The binder covers an exposed β-strand, parts of the neighboring helices and a loop rich in basic and aromatic residues on its target, a phage ABA sandwich domain-containing protein from a viral metagenome.

Target sequence: MKREKMTPKELVKELKKGATIILEDEETRLNRIGAEIMGWKRYGRGWSPATDLNHTAMVIEELKVKRSLWLSLRQISCKEAPWEAWFTFGGMAGGYRRTLVKPKADTIGKAIMLAAEKVWKVEKGE

Starting minibinder, 85 residues: EKKFFNLSIRKIDKLDPKAIDSAPDIPVEEAVKVLKKMTPEQLAKLLLRALVASEDEDPDSPNYYGVKQPMEIDGEYYLLFSKLI

Folding the sequences together gives this model.
């Protein structure tokens, strides 16, 4: 597709056709983070690595293959949040930092995506 | 064609172009209140920036994954994030 810049007037006209704002809750935020990790500019509303383990697996593989970040997952004695996850940097020398935070959650997918969010923020310099 | 935008909001201490992304997002219930306080000009500014950023093909661009806009809304400072879905 050809890339075209819109003038400010044209951009306002596009917004007047209608815009829907989706306020992010934790699940929606984690799903967006998953899409960023995958390198996707746009993603469908069916993308849900926070809840669909098939999608979670895609994020896990991407972090391992593209960024040498290896998942650890542990079930712990905690009724409310029995799943603990973290990623460690494997085999790379240099300036990468491992996160020391090991997020916990009530589901496997959420725990993994919370951990993924932590390492992704480090990768982006937050 | 209707456009869908994510919106998340964080509370910050001051209007700083380098605002720190260290605070958690405010809860959705609070974000609704902030959204209702925004002027149409503030909202349009955020969404127009997100729309312009959506046309950038460079993955190294600072706004490639969405835009962060510091704003003062009703005397409080926020960092607003938006991305065209």
């Amino acid at each position: 597709m050809k890339r075209e810049k819109m003038t400010p007037k044209e951009l306002v006209k596009e917004l007047k056709k209608g815009a829907t704002i989706i306020l992010e809750d934790e699940e929606t935020r984690l799903n967006r983070i998953g899409a960023e990790i995958m390198g996707w500019k746009r993603y469908g509303r069916g993308w849900s690595p926070a809840t669909d383990l098939n999608h979670t697996a895609m994020v896990i593989e991407e972090l391992k293959v593209k960024r040498s970040l290896w998942l650890s997952l542990r079930q712990i004695s905690c009724k409310e949040a029995p799943w603990e996850a973290w990623f460690t940097f494997g085999g790379m020398a240099g300036g990468y930092r491992r996160t020391l935070v090991k997020p916990k959650a009530d589901t496997i997918g959420k725990a993994i995506m919370l951990a993924a969010e932590k390492v992704w923020k480090v990768e982006k310099g937050e | 064609e209707k456009k869908f935008f994510n919106l998340s909001i964080r509370k910050i201490d001051k209007l700083d172009p380098k605002a720190i992304d260290s605070a958690p997002d405010i809860p959705v219930e609070e974000a609704v209140k902030v959204l209702k306080k925004m002027t149409p000009e503030q909202l349009a500014k955020l969404l127009l920036r997100a729309l312009v950023a959506s046309e950038d093909e460079d993955p190294d661009s600072p706004n490639y994954y969405g835009v962060k806009q510091p704003m003062e809304i009703d005397g409080e400072y926020y960092l607003l994030f938006s991305k065209l879905i």

The binder's first strand pairs with the target from Thr20 to Glu24, and its helices cover target Leu11, Leu15, Ile21 and Leu23. Its third strand and loops meet target Arg32, Glu36, Lys41 and Arg42. All structures and binding effects here are computed predictions, not laboratory measurements.

## L84E

The predicted effect of L84E on binding is severely detrimental. Binder Leu84, on the third strand, lies against target Arg42. Glutamate might seem a natural partner for arginine, but the variant has no reliable pose, suggesting that nonpolar packing matters more here.

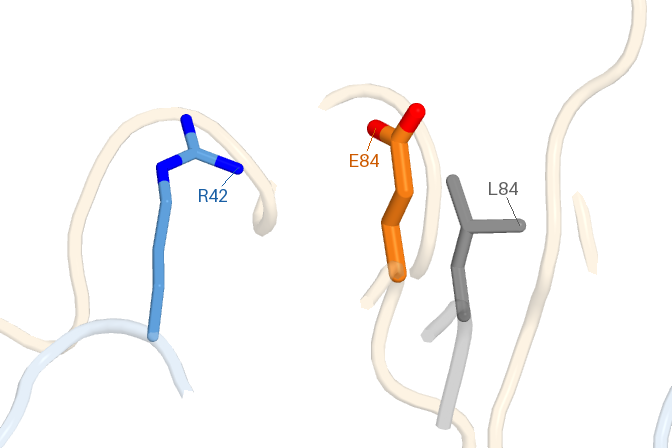
L84E beside target Arg42, with the old side chain gray, the new one orange and the target blue. Throughout, dashed lines are the polar contacts of just the one model drawn; a bond that most other predictions lack is treated as absent in the text.

## K3P

In simulations, the K3P variant is predicted to bind about as favorably as the running best. On the first strand, proline trades contact with target Glu14 for Ala19 and keeps the backbone hydrogen bond to target Thr20, which may explain the tolerance. Binder Lys3 stays.

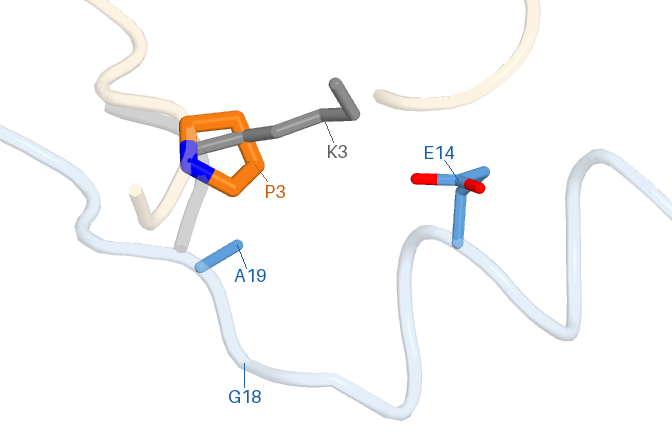
K3P with target Glu14, Gly18 and Ala19.

## Y65F and K83R

Relative to the running best, Y65F with K83R is predicted to bind better, and both are kept. Binder loop residue 65 still touches target Glu36 but exchanges Trp120 for Gly39 and Trp40. On the third strand, Arg83 retains lysine's contacts with target Arg32 and the Lys41 backbone, adding packing against Tyr43, a salt bridge to Glu36 and a hydrogen bond to the Trp40 backbone. Arginine's several hydrogen-bond donors plausibly suit this site, though neither mutation can be credited alone.

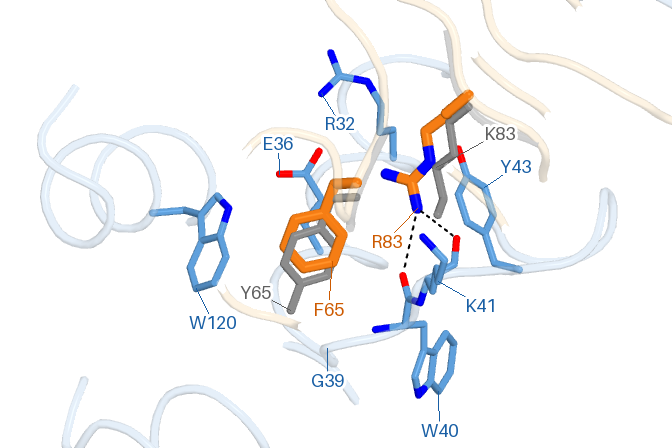
Y65F and K83R with target Arg32, Glu36, Gly39, Trp40, Lys41, Tyr43 and Trp120.

## K3Q

With K3Q, predicted affinity stays essentially flat. Glutamine makes the same backbone hydrogen bonds to target Gly18 and Thr20 as lysine, so the main chain appears to do the work. The running best is unchanged.

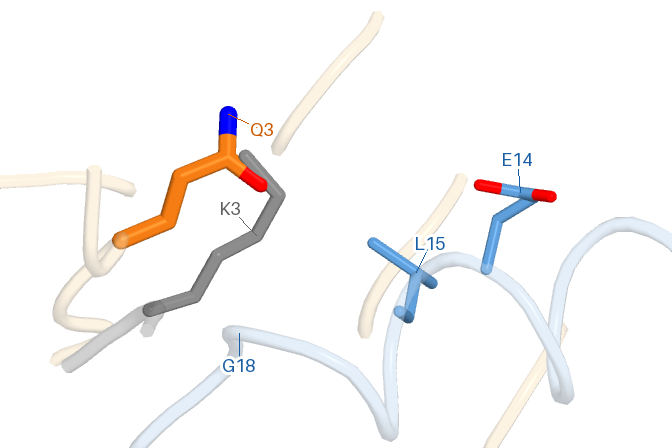
K3Q with target Glu14, Leu15 and Gly18.

## N6L

The modelled effect of N6L on binding is favorable, and it is carried forward. Binder Asn6, on the first strand, hydrogen-bonds to target Glu24 and Tyr43, whereas leucine rests against target Ile22 and Arg32. Covering the isoleucine and the arginine's aliphatic stem is presumably worth more than polar bonds that water can also supply.

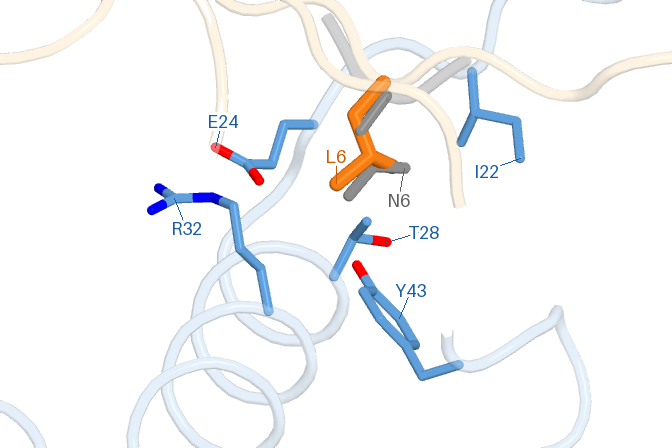
N6L with target Ile22, Glu24, Thr28, Arg32 and Tyr43.

## L35D

In simulations, the L35D variant is predicted to bind far less favorably than the running best. Leu35, on the binder's first helix, contacts target Ile21, and with aspartate no dependable complex emerges. The likely cost is burying a charge against a hydrophobic surface.

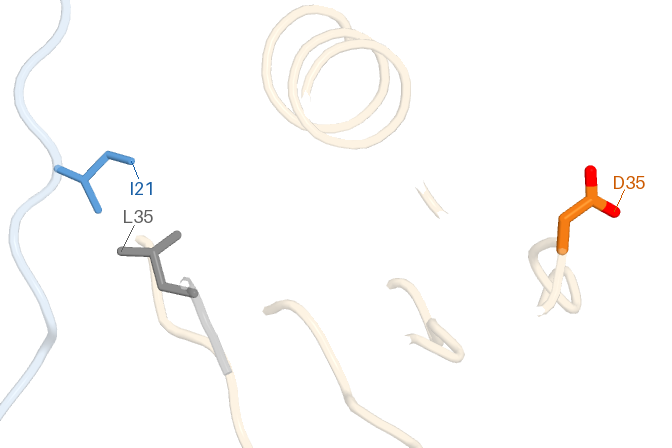
L35D laid onto the earlier design's pose, with target Ile21.

## K3L

Relative to the running best, K3L is expected to bind about the same and is not kept. Leucine still touches target Glu14 and pairs with Thr20, but loses the Glu14 salt bridge and the backbone bond to Gly18. That salt bridge appears in only some models of the binder and seems dispensable.

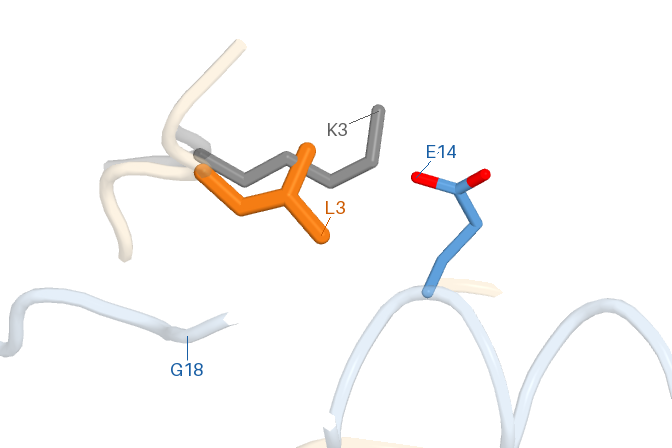
K3L with target Glu14 and Gly18.

## F4Y

Predicted affinity holds roughly level with F4Y. Either ring at this first-strand position lies across target Thr20, Ile22 and Arg45, and the hydroxyl brings no evident benefit. Binder Phe4 stays.

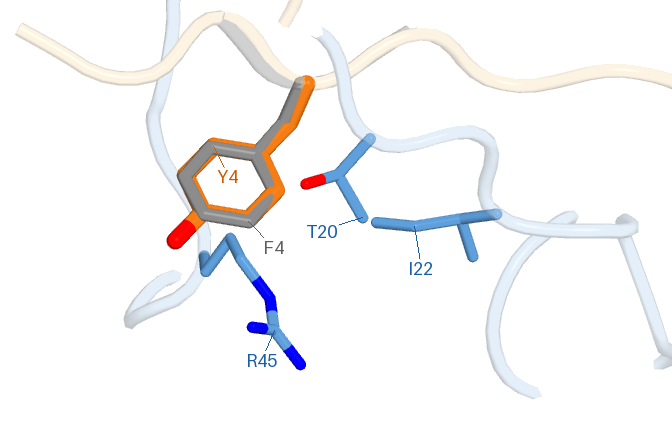
F4Y with target Thr20, Ile22 and Arg45.

## F4W

The computed effect of F4W on binding is about neutral. The larger indole reaches the same target residues, Thr20, Ile22 and Arg45, suggesting that phenylalanine, which is retained, already covers the useful surface.

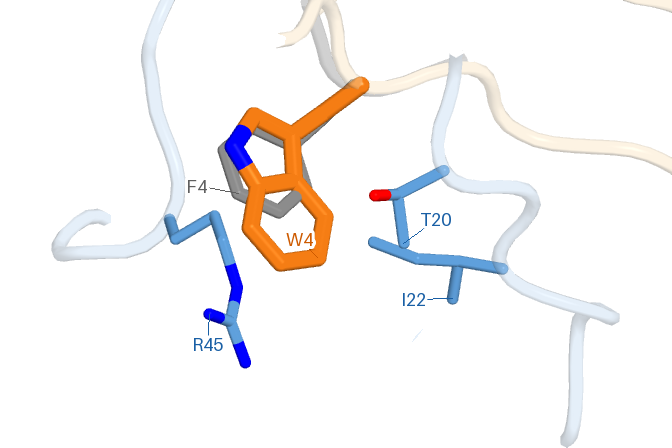
F4W with target Thr20, Ile22 and Arg45.

## Y64D

From the simulated complex, the Y64D variant is expected to bind much less favorably than the running best. Binder loop residue Tyr64 leans on target Lys41 and hydrogen-bonds to it through the backbone. Aspartate loses both interactions and only grazes target Glu36 and Lys124. The ring probably helps seat this loop, and a regained salt bridge from binder Arg83 to target Glu36 does not compensate.

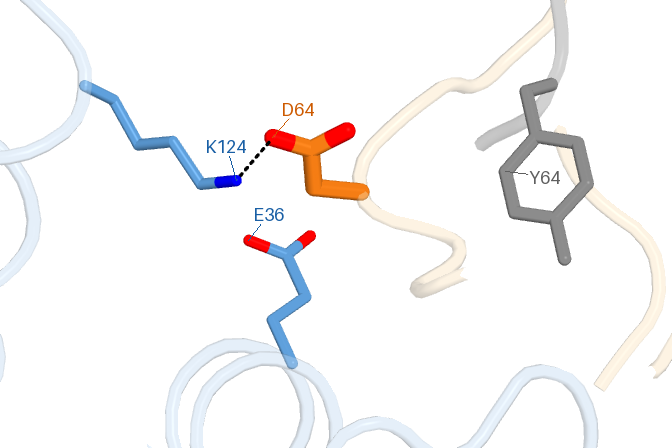
Y64D with target Glu36 and Lys124, the old binder laid onto the new pose.

## R83E

Relative to the running best, R83E is predicted to bind far worse. Binder Arg83 contacts target Arg32 and Tyr43 and hydrogen-bonds to the backbone of Trp40 and Lys41. The variant has no convincing pose, presumably because glutamate cannot donate those bonds and brings negative charge near target Glu36.

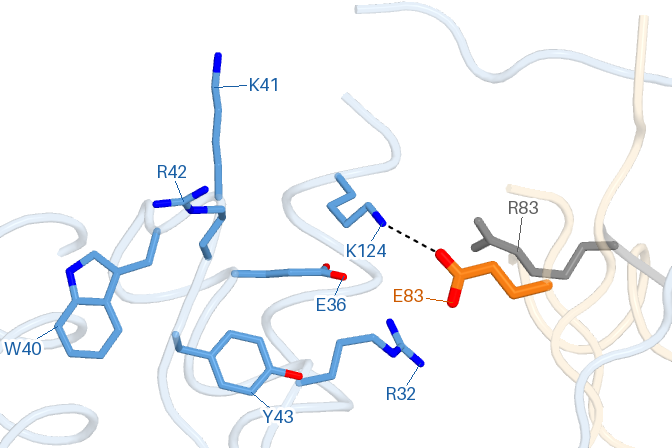
R83E with target Arg32, Glu36, Trp40, Lys41, Arg42, Tyr43 and Lys124.

## S8A and D56S

With S8A and D56S together, predicted affinity hardly moves, and neither is kept. On the first strand, alanine touches target Glu24 as serine does. Binder loop residue 56 loses its backbone hydrogen bond to target Lys41. Both changes look tolerable, though opposing effects could cancel.

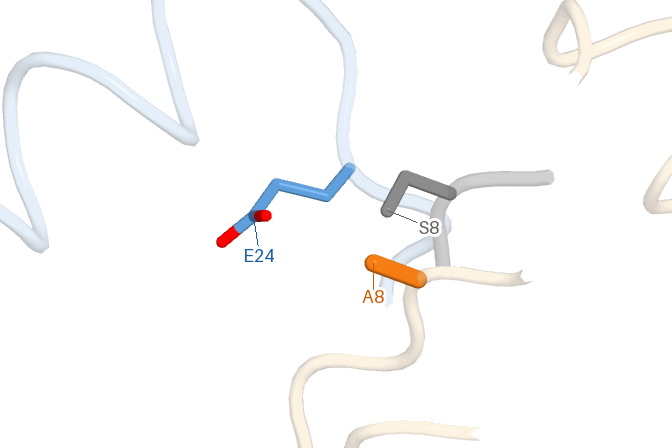
S8A with target Glu24.

## L7Y

The predicted effect of L7Y on binding is strongly detrimental. Binder Leu7 sits against target Ile21 and Leu23 while its backbone pairs with Ile22 and Glu24. The variant cannot be placed on the target with confidence, perhaps because the bulky ring does not fit without disturbing the strand pairing.

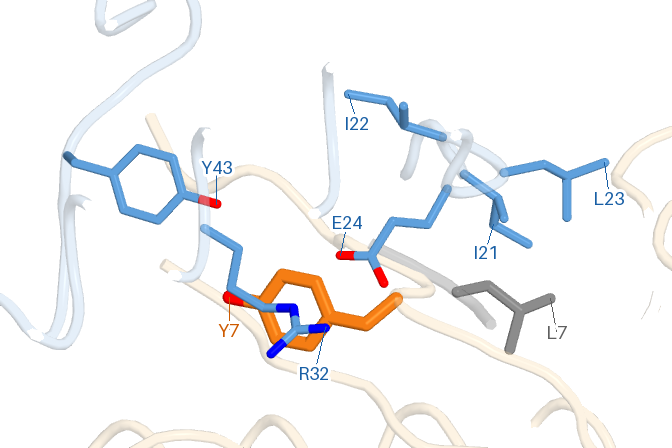
L7Y laid onto the earlier design's pose, with target Ile21 through Glu24, Arg32 and Tyr43.

## L48F

In simulations, the L48F variant is predicted to bind about as well as the running best. Leu48, on the binder's second helix, contacts target Leu11, Val12 and Leu15, while phenylalanine contacts target Met6 and Leu11. This looks like an even hydrophobic trade, and leucine stays.

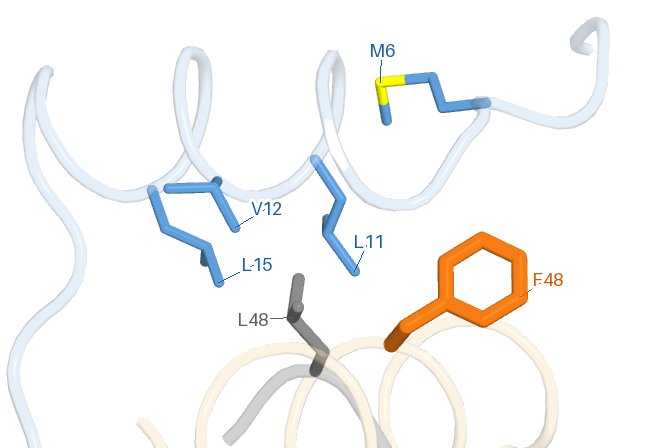
L48F with target Met6, Leu11, Val12 and Leu15.

## V32A

Relative to the running best, V32A is predicted to bind better and is adopted. Val32, on the binder's first helix, presses against target Leu23, which alanine scarcely reaches. The contacts do not explain the gain, although a smaller side chain might let the helix settle more comfortably.

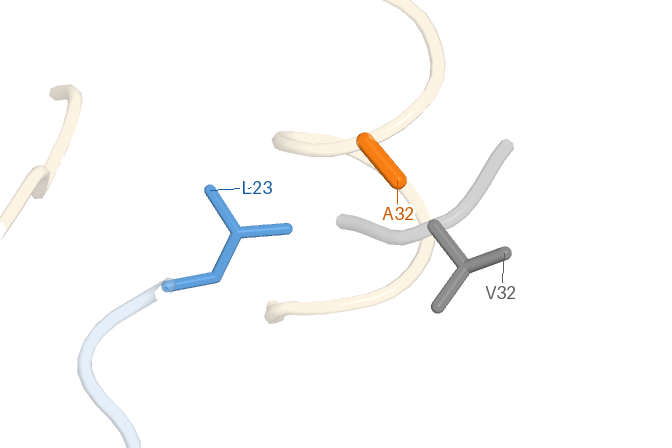
V32A with target Leu23.

## L35H

Predicted affinity is about unchanged with L35H, which is not kept. Histidine only brushes target Ile21, where leucine makes full contact. Set beside L35D, this suggests that avoiding negative charge here matters more than preserving that packing.

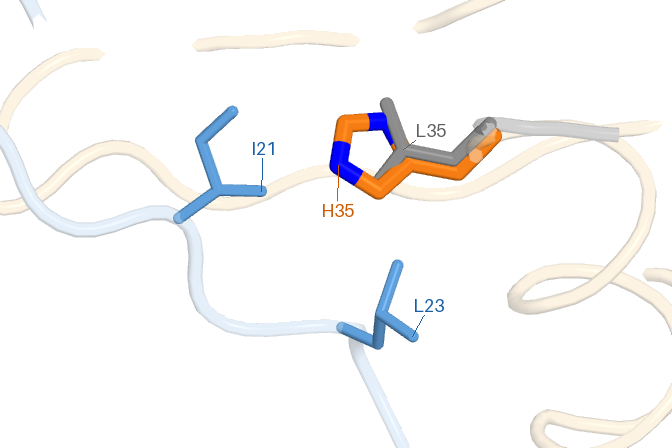
L35H with target Ile21 and Leu23.

## P40D and L47A

The modelled effect of P40D with L47A on binding is detrimental. Both lie on the binder's second helix. Asp40 makes fuller contact with target Val12 than proline does, and Ala47 still touches target Leu15, but binder Leu48 loses target Leu11. Thinner hydrophobic cover or a charge beside valine could be responsible; the pair cannot tell us which.

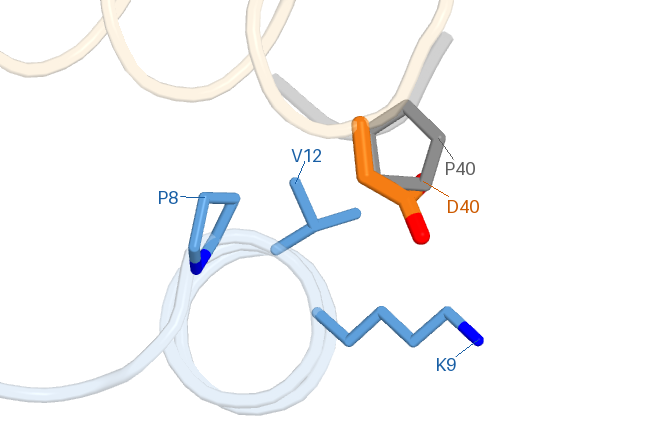
P40D with target Pro8, Lys9 and Val12.

## L80F

The L80F variant is predicted to bind less favorably than the running best. Neither residue at this third-strand position steadily contacts the target, so the effect is probably indirect. Binder Leu35 shifts from target Ile21 to Leu23, and binder Arg83 loses its bond to the target Trp40 backbone.

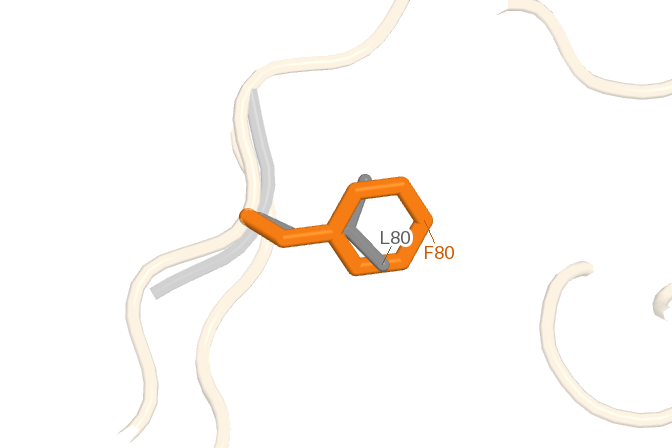
L80F, the old binder laid onto the new pose, with no target residue close enough to draw.

## L7I and A31Q

Relative to the running best, L7I with A31Q is predicted to bind far worse. Binder Ile7 keeps leucine's contacts, and Gln31, on the first helix, gains packing against target Leu23 and a hydrogen bond to the Glu24 backbone. These local contacts do not explain the drop. Elsewhere, binder Leu35, Leu48 and Ala53 lose their respective contacts with target Ile21, Leu11 and Lys41, hinting at a wider shift that cannot be assigned to either mutation.

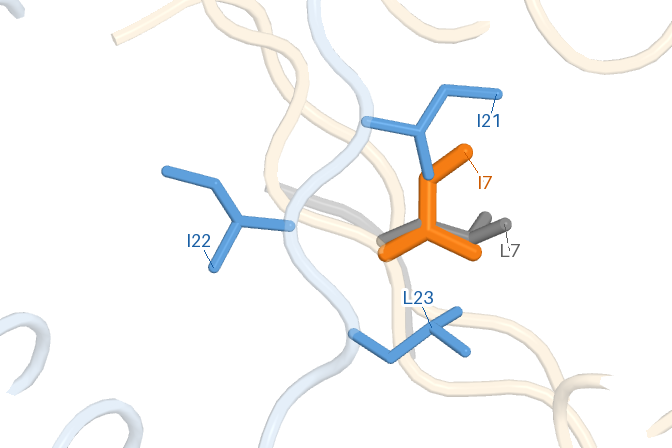
L7I with target Ile21, Ile22 and Leu23.

## What this target wants

The overall best design carries N6L, V32A, Y65F and K83R, and is predicted to bind far better than the starting design.

Final sequence: EKKFFLLSIRKIDKLDPKAIDSAPDIPVEEAAKVLKKMTPEQLAKLLLRALVASEDEDPDSPNYFGVKQPMEIDGEYYLLFSRLI

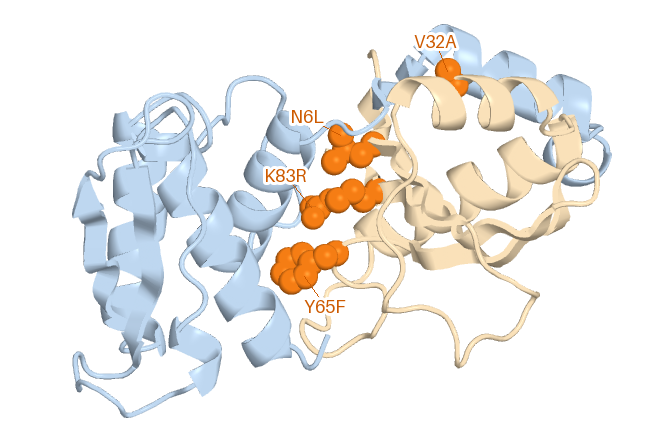
The whole final complex, with the target pale blue, the binder pale orange and the side chains that differ from the start as orange spheres.

The predictions favor a binder strand paired with target Thr20 to Glu24 and lined with hydrophobic side chains: an aromatic ring at position 4, leucine at 6 against target Ile22 and Arg32, and leucine at 7 against target Ile21 and Leu23. Binder position 3 is permissive. On the helices, they favor a small alanine at 32 and support retaining leucines at 35, 47 and 48 over the target's hydrophobic patch, although histidine at 35 and phenylalanine at 48 are tolerated.

At the target loop from Gly39 to Tyr43, they favor binder Tyr64 against target Lys41, binder Leu84 against target Arg42, and the combination of binder Phe65 with Arg83, whose side chain donates hydrogen bonds to the target backbone.

They disfavor acidic residues at binder positions 35, 64, 83 and 84, even where a basic target residue lies close by. They also weigh against tyrosine at 7, phenylalanine at 80, and the pairs P40D with L47A and L7I with A31Q.